# Shaping a nanobody against a LytTR family domain

The surface this nanobody covers is made of short strands, neighbouring loops and part of a helix, and it mixes acidic side chains with hydrophobic ones. It belongs to a LytTR family DNA-binding domain-containing protein from Lactobacillaceae.

Target sequence: MVQIDQIIAIEVFENELTIYTHEKIYRLRGQLKKMTERINDGNFVQISKNTVINLNHLDSLETAFSGNMTAFLTDDLKFSVSRKYLTELKGQLGM

Starting nanobody: EVQLVESGGGLVQPGGSLRLSCVGSGRDIIFVPRGWYRQAPGQEPEFLARIRVRSRTTYADSVKGRFTISRDLAKSTVYLQMDYLKPEDTAVYYCNADLRGGGRDAWGQGTQVTVSS

Predicted starting complex, target first:
């Protein structure tokens, strides 16, 4: 069983969730929306169609050369932030 | 493009306090980690403190309890409150911005802090 505060980010691809933690990467079948609802923690914010991050593990947002933003998290993890989700993410950071 | 300017250094007696300021400008400045380092003559640079998004902070053991990092997002400014200063705190203090996507941090020009009678 994975403690919620250890979860860094969650990705989905073809109904397979990848859950990133400091110690281990877990893979299981499921839907991102249902997993986010089960976690029920306001620190988890969707940043693209397929990715949710834990804001407690977010280190920075930086603009890539392409103009898209990259979220840098702990353990050297990074994920692209889709334009559609960027405004919500900035709001959650007080920005 | 990212520019950082320190201020607030000076001469202070042992036991005194100073607050350093670091005004930042440039792309992504409010979204990247900001930190403080110091370097005394003949010594290696020393990390002191860092503040990340959502105000998550990290301190070096040598200053924990005496130094406090904070920020004002509206002014793009990061502060280092230094209390109970000792002669060994004498150094040039630098602020930085950690630019992980760009490969190099941004640094200020430095501000001198001298703790002496």

All structures and binding outcomes here are computed estimates, and none has been measured. Numbering runs sequentially along each chain and follows no antibody scheme. Each design is made from, and compared with, the best one so far, called the reference.

1. Could you tell whether changing phenylalanine 31 to leucine, valine 53 to leucine and arginine 54 to phenylalanine improves affinity? Predicted affinity drops. In the binder's CDR1 loop, Leu31 no longer reaches target Lys90. In CDR2, Leu53 keeps valine's partners, while Phe54 still lies against target Leu55 and Leu93 but loses the hydrogen bonds to Asn43 and Asn56. With three substitutions at once, none can be singled out.

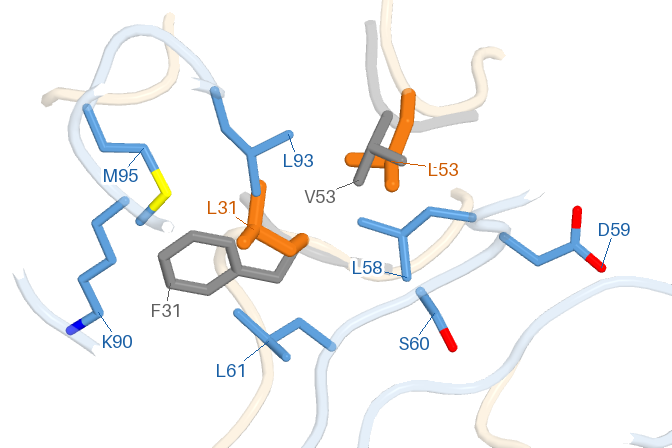
Phenylalanine 31 to leucine and valine 53 to leucine near target Leu58, Leu61, Lys90 and Met95, with old side chains gray, new ones orange and target residues blue. Only one of the repeated predictions is pictured each time, with dashes for its possible hydrogen bonds; only those that persist from model to model count as bonds in the text.

2. Does changing aspartate 28 to tryptophan raise binding? It doesn't; it is predicted to lower it. Asp28 in CDR1 touches target Glu62 and hydrogen-bonds to the side chain and backbone of Thr63. Tryptophan lies against target Met69 and Lys90 instead, and the binder's Arg27, Val32 and Leu73 lose contacts too. The large ring apparently gains less than it displaces.

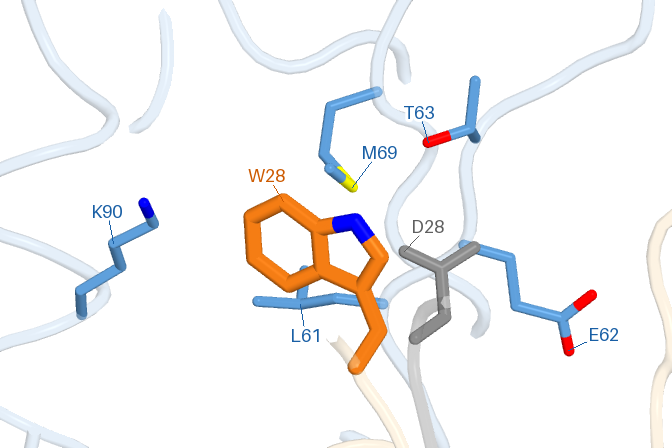
Aspartate 28 to tryptophan, with target Glu62, Thr63, Met69 and Lys90.

3. Would changing arginine 54 to serine give better or worse binding? Worse than the reference, by prediction. Serine hydrogen-bonds to the backbone of target Leu58, and the binder's Val53 gains a backbone bond to target Asp59. However, arginine's contacts with target Asn43, Leu55, Asn56 and Leu93 disappear, and CDR1 loses some of its hold on Glu62 and Thr63. In this setting, the losses seem to outweigh the gains.

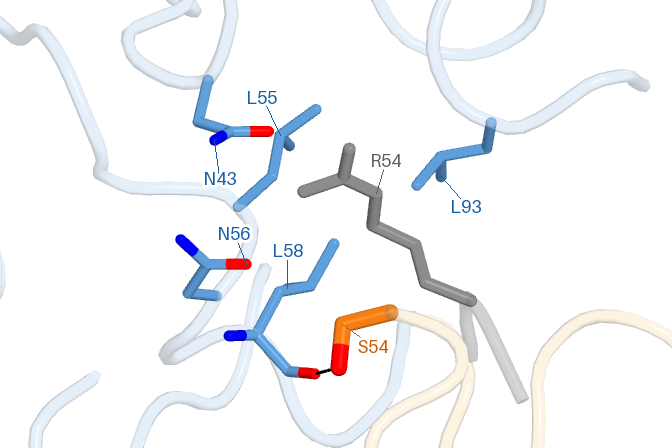
Arginine 54 to serine, with target Asn43, Leu55, Asn56, Leu58 and Leu93.

4. Is aspartate 28 to threonine worth trying? Not for binding; no change is expected. Threonine stays against target Glu62 and Thr63 without aspartate's hydrogen bonds, and the binder's Arg52 and Arg56 lose their salt bridges to target Asp59. Set beside the tryptophan result, this suggests that a compact fit at position 28 matters more than those bonds. The reference keeps aspartate.

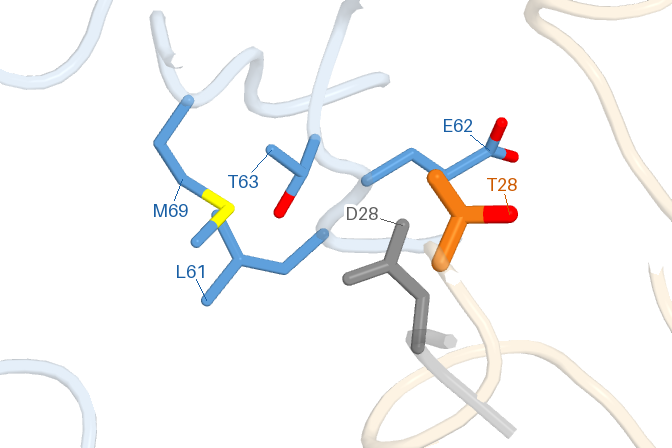
Aspartate 28 to threonine, beside target Glu62 and Thr63.

5. Does changing arginine 100 to tryptophan compromise recognition of the target? Yes, predicted recognition suffers. Arg100 in CDR3 forms a salt bridge with target Asp59 and a hydrogen bond to the backbone of target Leu73. Tryptophan loses both, though it keeps the backbone bond to Glu62 and touches Ala64 and Phe72. A positive side chain may suit this acidic neighbourhood better than a neutral ring.

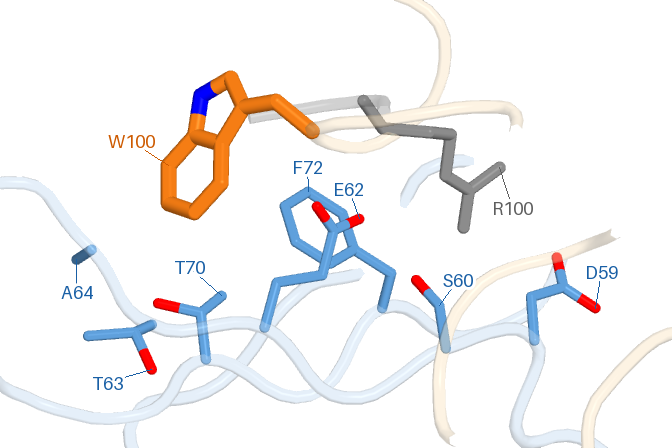
Arginine 100 to tryptophan, with target Asp59, Glu62, Ala64 and Phe72.

6. Does changing valine 53 to lysine make this a better binder? No, a far worse one in the prediction. Val53 in CDR2 rests against target Leu58 and Asp59. The lysine design cannot be placed reliably on the target, so its contacts are unknown. One plausible cause is the cost of burying a charge beside hydrophobic residues.

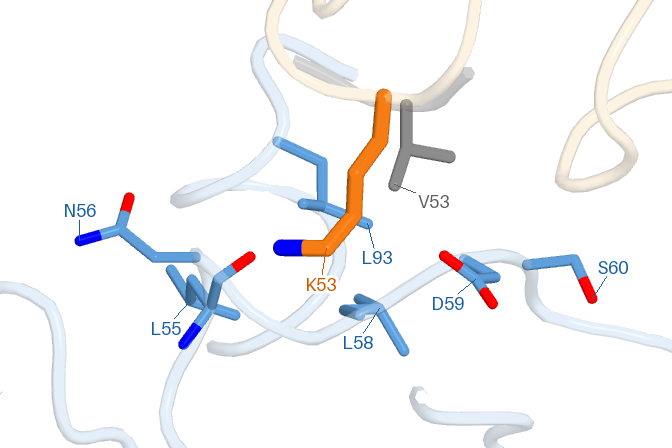
Valine 53 to lysine, laid onto the earlier design's pose near target Leu58, Asp59 and Leu93.

7. Can you tell whether changing arginine 54 to tyrosine improves affinity? Computed affinity is steady, and the reference stays. Like arginine, tyrosine touches target Leu55 and Leu93 and hydrogen-bonds to Asn43, although the bond to Asn56 becomes a simple contact. A ring with a polar tip seems able to do much the same job without a charge.

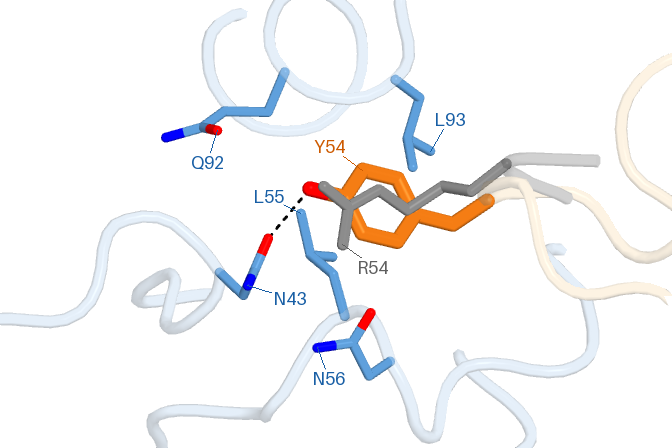
Arginine 54 to tyrosine, with target Asn43, Leu55, Asn56 and Leu93.

8. Does valine 53 to leucine, on its own, raise binding? It does, according to the prediction. Leucine keeps the contacts with target Leu58 and Asp59 and extends to Ser60, Leu93 and Met95. The longer side chain probably fills this hydrophobic patch better, enough to offset a salt bridge lost by the binder's Arg56. Its companions in design 1 evidently hid the benefit. This design becomes the reference.

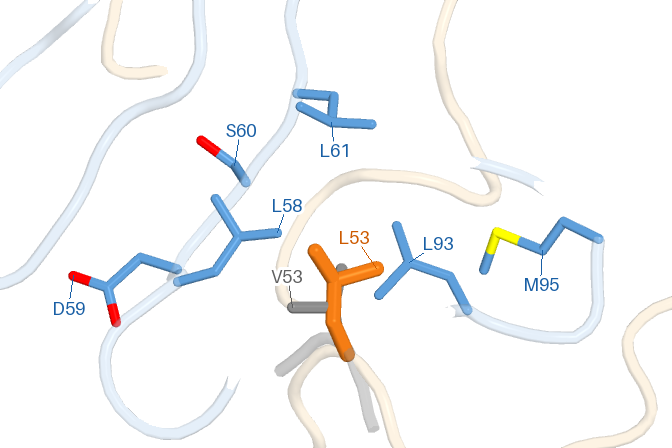
Valine 53 to leucine, with target Leu58, Asp59, Ser60, Leu93 and Met95.

9. With Leu53 in the binder, would phenylalanine 31 to leucine give better or worse binding? The prediction is worse than the reference. The backbone hydrogen bond to target Leu61 survives, as do the side-chain contacts with Leu61 and Met95, but Lys90 is out of reach. An aromatic ring can lie along a lysine's hydrocarbon stem, which may be what leucine misses.

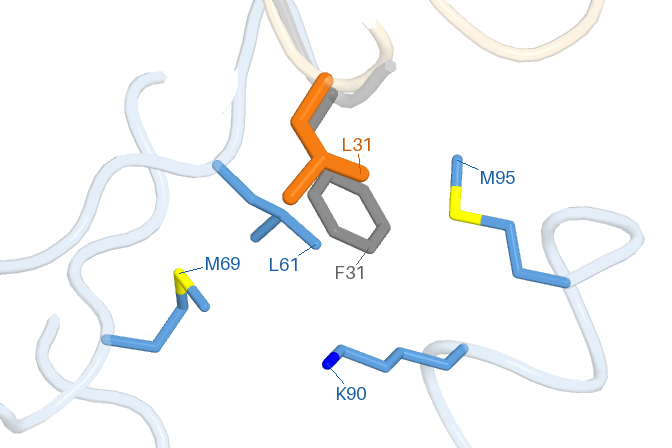
Phenylalanine 31 to leucine, with target Leu61, Met69, Lys90 and Met95.

10. Is it worth combining valine 32 to threonine, leucine 53 to phenylalanine and glycine 101 to proline? Probably not; binding is predicted to fall steeply. Thr32 in CDR1 lets go of target Ser60 and Glu62, while Phe53 in CDR2 adds a contact with target Leu61. Proline has no backbone NH to donate, and both CDR3 backbone bonds to target Glu62, from positions 100 and 101, vanish. That is a plausible cause, though it is not isolated here.

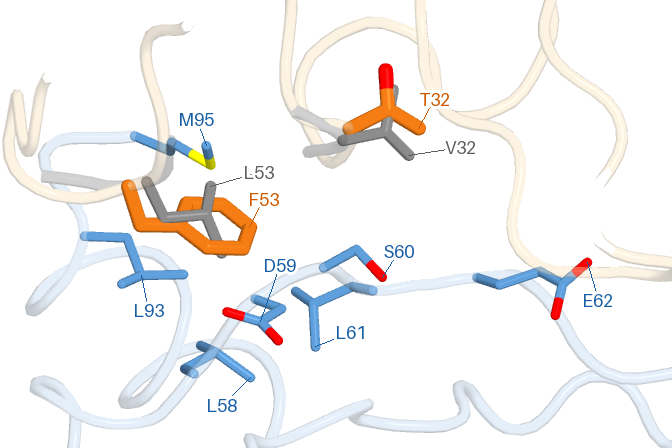
Leucine 53 to phenylalanine and valine 32 to threonine, with target Ser60, Leu61, Glu62 and Leu93.

11. Does changing proline 33 to isoleucine compromise recognition? No, predicted recognition improves. Pro33 in CDR1 touches only target Asp59, whereas isoleucine also reaches Ser60. The binder closes in around that aspartate: Leu53 gains a backbone hydrogen bond to it, Arg52 rests against it and Arg56 recovers its salt bridge. Removing proline's rigid ring may let the loops settle. Ile33 joins Leu53 in the reference.

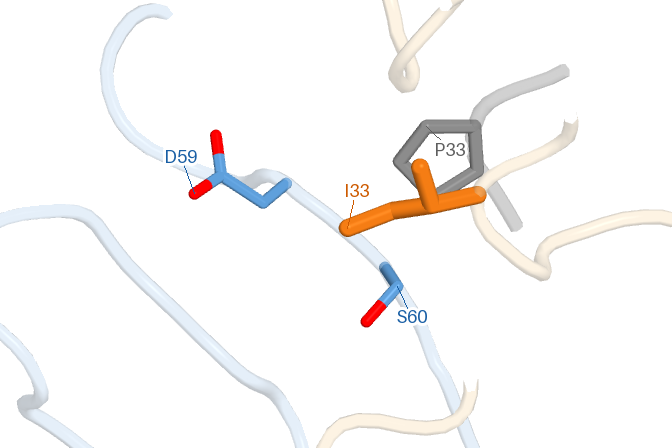
Proline 33 to isoleucine, beside target Asp59 and Ser60.

12. Could you say whether valine 32 to asparagine, arginine 54 to serine and glycine 101 to glutamate together improve affinity? Modelled affinity drops sharply. Each new residue finds a partner on the target: asparagine bonds to the backbone of Leu61, serine exchanges the Asn43 bond for backbone pairing with Leu58, and glutamate touches Glu62 and Phe72. Meanwhile the binder's Ile33 leaves target Asp59 and Ser60, and its Asp28 loses a bond to target Thr63. A disturbed CDR1 may outweigh the new contacts.

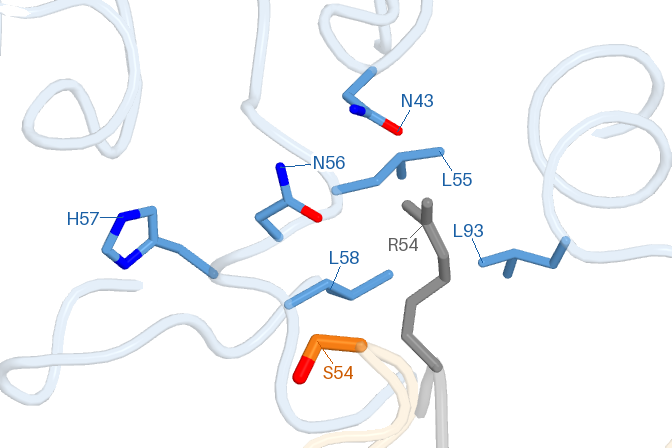
Arginine 54 to serine, with target Asn43, Asn56 and Leu58.

13. Does changing arginine 27 to lysine, leucine 53 to histidine and leucine 99 to glycine raise binding? It doesn't; predicted binding is far lower. The nanobody shifts, and its His53 sits by target Asn43, Leu55 and Asn56, away from leucine's partners. The binder's Phe31 loses its packing against target Leu61 and Lys90, while its Lys27 and Gly99 contribute little contact. A polar residue at 53 is a likely culprit, but the other substitutions may share the blame.

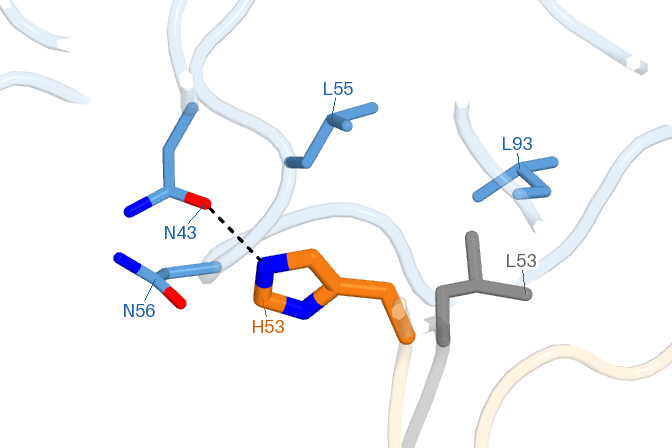
Leucine 53 to histidine, with the old binder laid onto the new pose near target Asn43, Leu55 and Asn56.

14. Would a design with arginine 100 to glutamate bind better or worse? Far worse than the reference, the computation suggests. Arginine pairs with target Asp59 and touches Phe72, but no dependable complex emerges with glutamate. Reversing the charge so near target Asp59 and Glu62 probably turns attraction into repulsion.

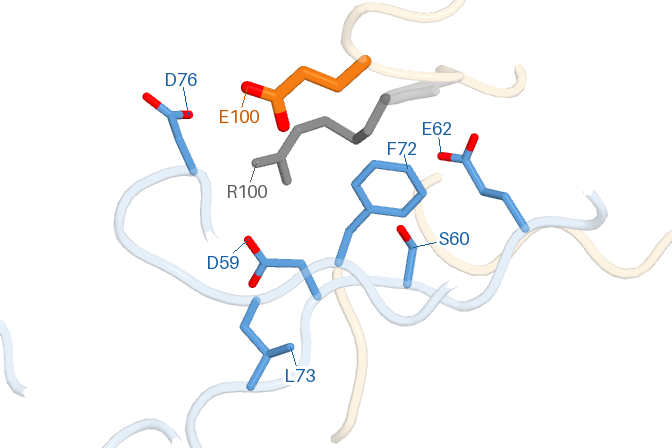
Arginine 100 to glutamate, laid onto the earlier design's pose near target Asp59, Glu62 and Phe72.

15. Is it worthwhile to change phenylalanine 31 to leucine, leucine 99 to isoleucine and glycine 101 to leucine? Not for binding, which is expected to stay about the same. The binder's Leu31 loses target Lys90 and Leu93 but gains Met69. In CDR3, Ile99 only grazes target Glu62, while Leu101 keeps its backbone bond and adds contacts with target Glu62, Ala64 and Phe72. Gains there may balance losses elsewhere. The reference is unchanged.

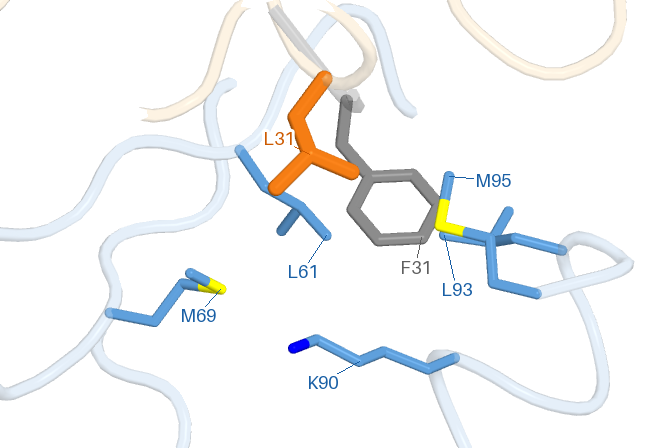
Phenylalanine 31 to leucine, with target Leu61, Met69, Lys90, Leu93 and Met95.

16. Do isoleucine 30 to threonine, arginine 52 to lysine and arginine 56 to lysine compromise recognition? No, predicted recognition is essentially unaffected. Threonine touches target Met95 as isoleucine does, and both CDR2 lysines preserve the salt bridges to target Asp59. Either positive side chain seems to serve. None of the three is carried forward.

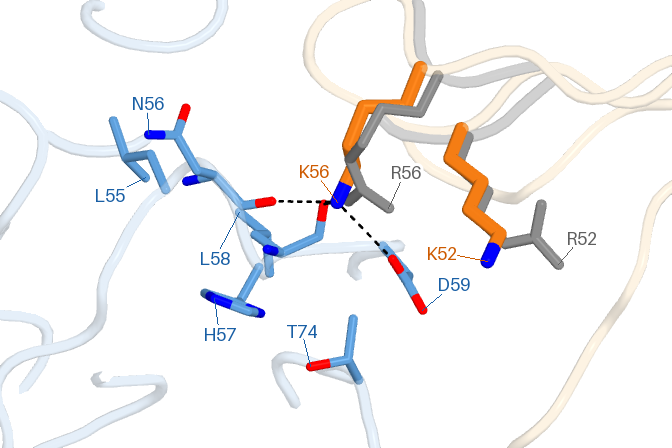
Arginines 52 and 56 to lysine, with target Asn56, Leu58 and Asp59.

17. Does leucine 99 to isoleucine alone make a better binder? No, it is predicted to make a much worse one. Leu99 in CDR3 rests against target Glu62, and the isoleucine design yields no trustworthy placement. The contacts do not explain so large an effect, particularly as design 15 tolerates the same substitution in other company.

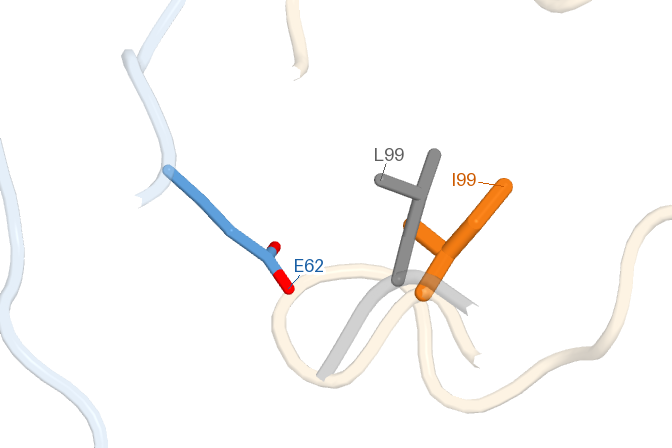
Leucine 99 to isoleucine, beside target Glu62.

18. Is it worth combining arginine 54 to serine, arginine 100 to lysine and glycine 101 to glutamate? Probably, yes. A gain in binding is predicted, and this becomes the reference. The binder's Ser54 pairs backbone to backbone with target Leu58, and its Leu53 gains target Leu61 and Leu93. In CDR3, Lys100 loses the salt bridge to target Asp59 but keeps its positive charge and its hold on Glu62 and Phe72. Glu101, next to it, lies against target Glu62, Ala64 and Phe72 and hydrogen-bonds to Thr70. Since the serine fares poorly in design 3, and again alongside the glutamate in design 12, the credit belongs to the combination.

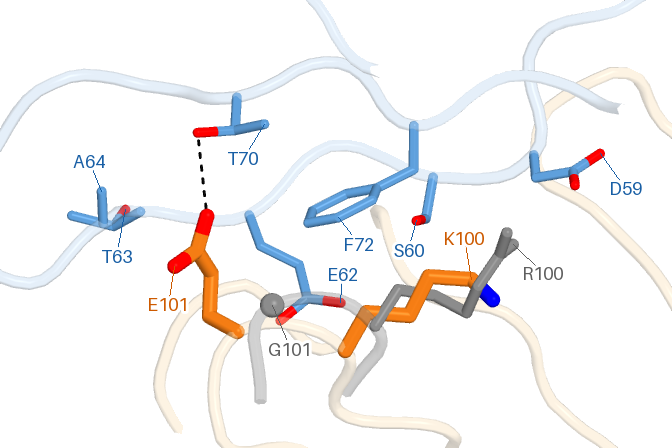
Arginine 100 to lysine and glycine 101 to glutamate, with target Asp59, Glu62, Ala64, Thr70 and Phe72.

The best design overall is design 18, which carries proline 33 to isoleucine, valine 53 to leucine, arginine 54 to serine, arginine 100 to lysine and glycine 101 to glutamate. Its interface is modelled with confidence, and it is predicted to bind far better than the starting nanobody.

Final sequence: EVQLVESGGGLVQPGGSLRLSCVGSGRDIIFVIRGWYRQAPGQEPEFLARIRLSSRTTYADSVKGRFTISRDLAKSTVYLQMDYLKPEDTAVYYCNADLKEGGRDAWGQGTQVTVSS

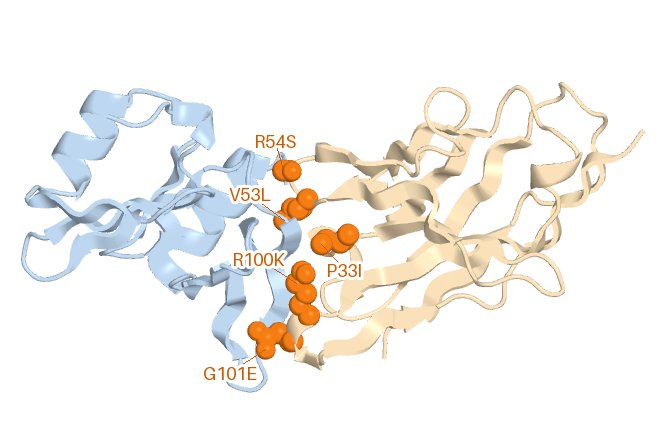
The whole final complex, with the target pale blue, the binder pale orange and the side chains that differ from the start as orange spheres.

The predictions favor a binder that hydrogen-bonds through its backbone along the target stretch from Leu58 to Glu62, using positions 31, 53, 54, 100 and 101, while covering the hydrophobic patch around target Leu61, Leu93 and Met95. The best-supported binder side chains are phenylalanine at 31, isoleucine at 33 and leucine at 53, each tested by a single substitution.

Near target Asp59 and Glu62, the favored designs keep positive side chains at binder positions 52, 56 and 100, a compact one at 28, and valine at 32. Position 54 accepts arginine or tyrosine, and serine does well together with Lys100 and Glu101. Position 101 has room for a side chain that reaches target Ala64 and Phe72.

The predictions argue against tryptophan at binder position 28, lysine at 53, tryptophan or glutamate at 100, and the lone introduction of Leu31, Ser54 or Ile99. Polar residues at 32, histidine or phenylalanine at 53 and proline at 101 also call for caution, although they appear only in combined substitutions.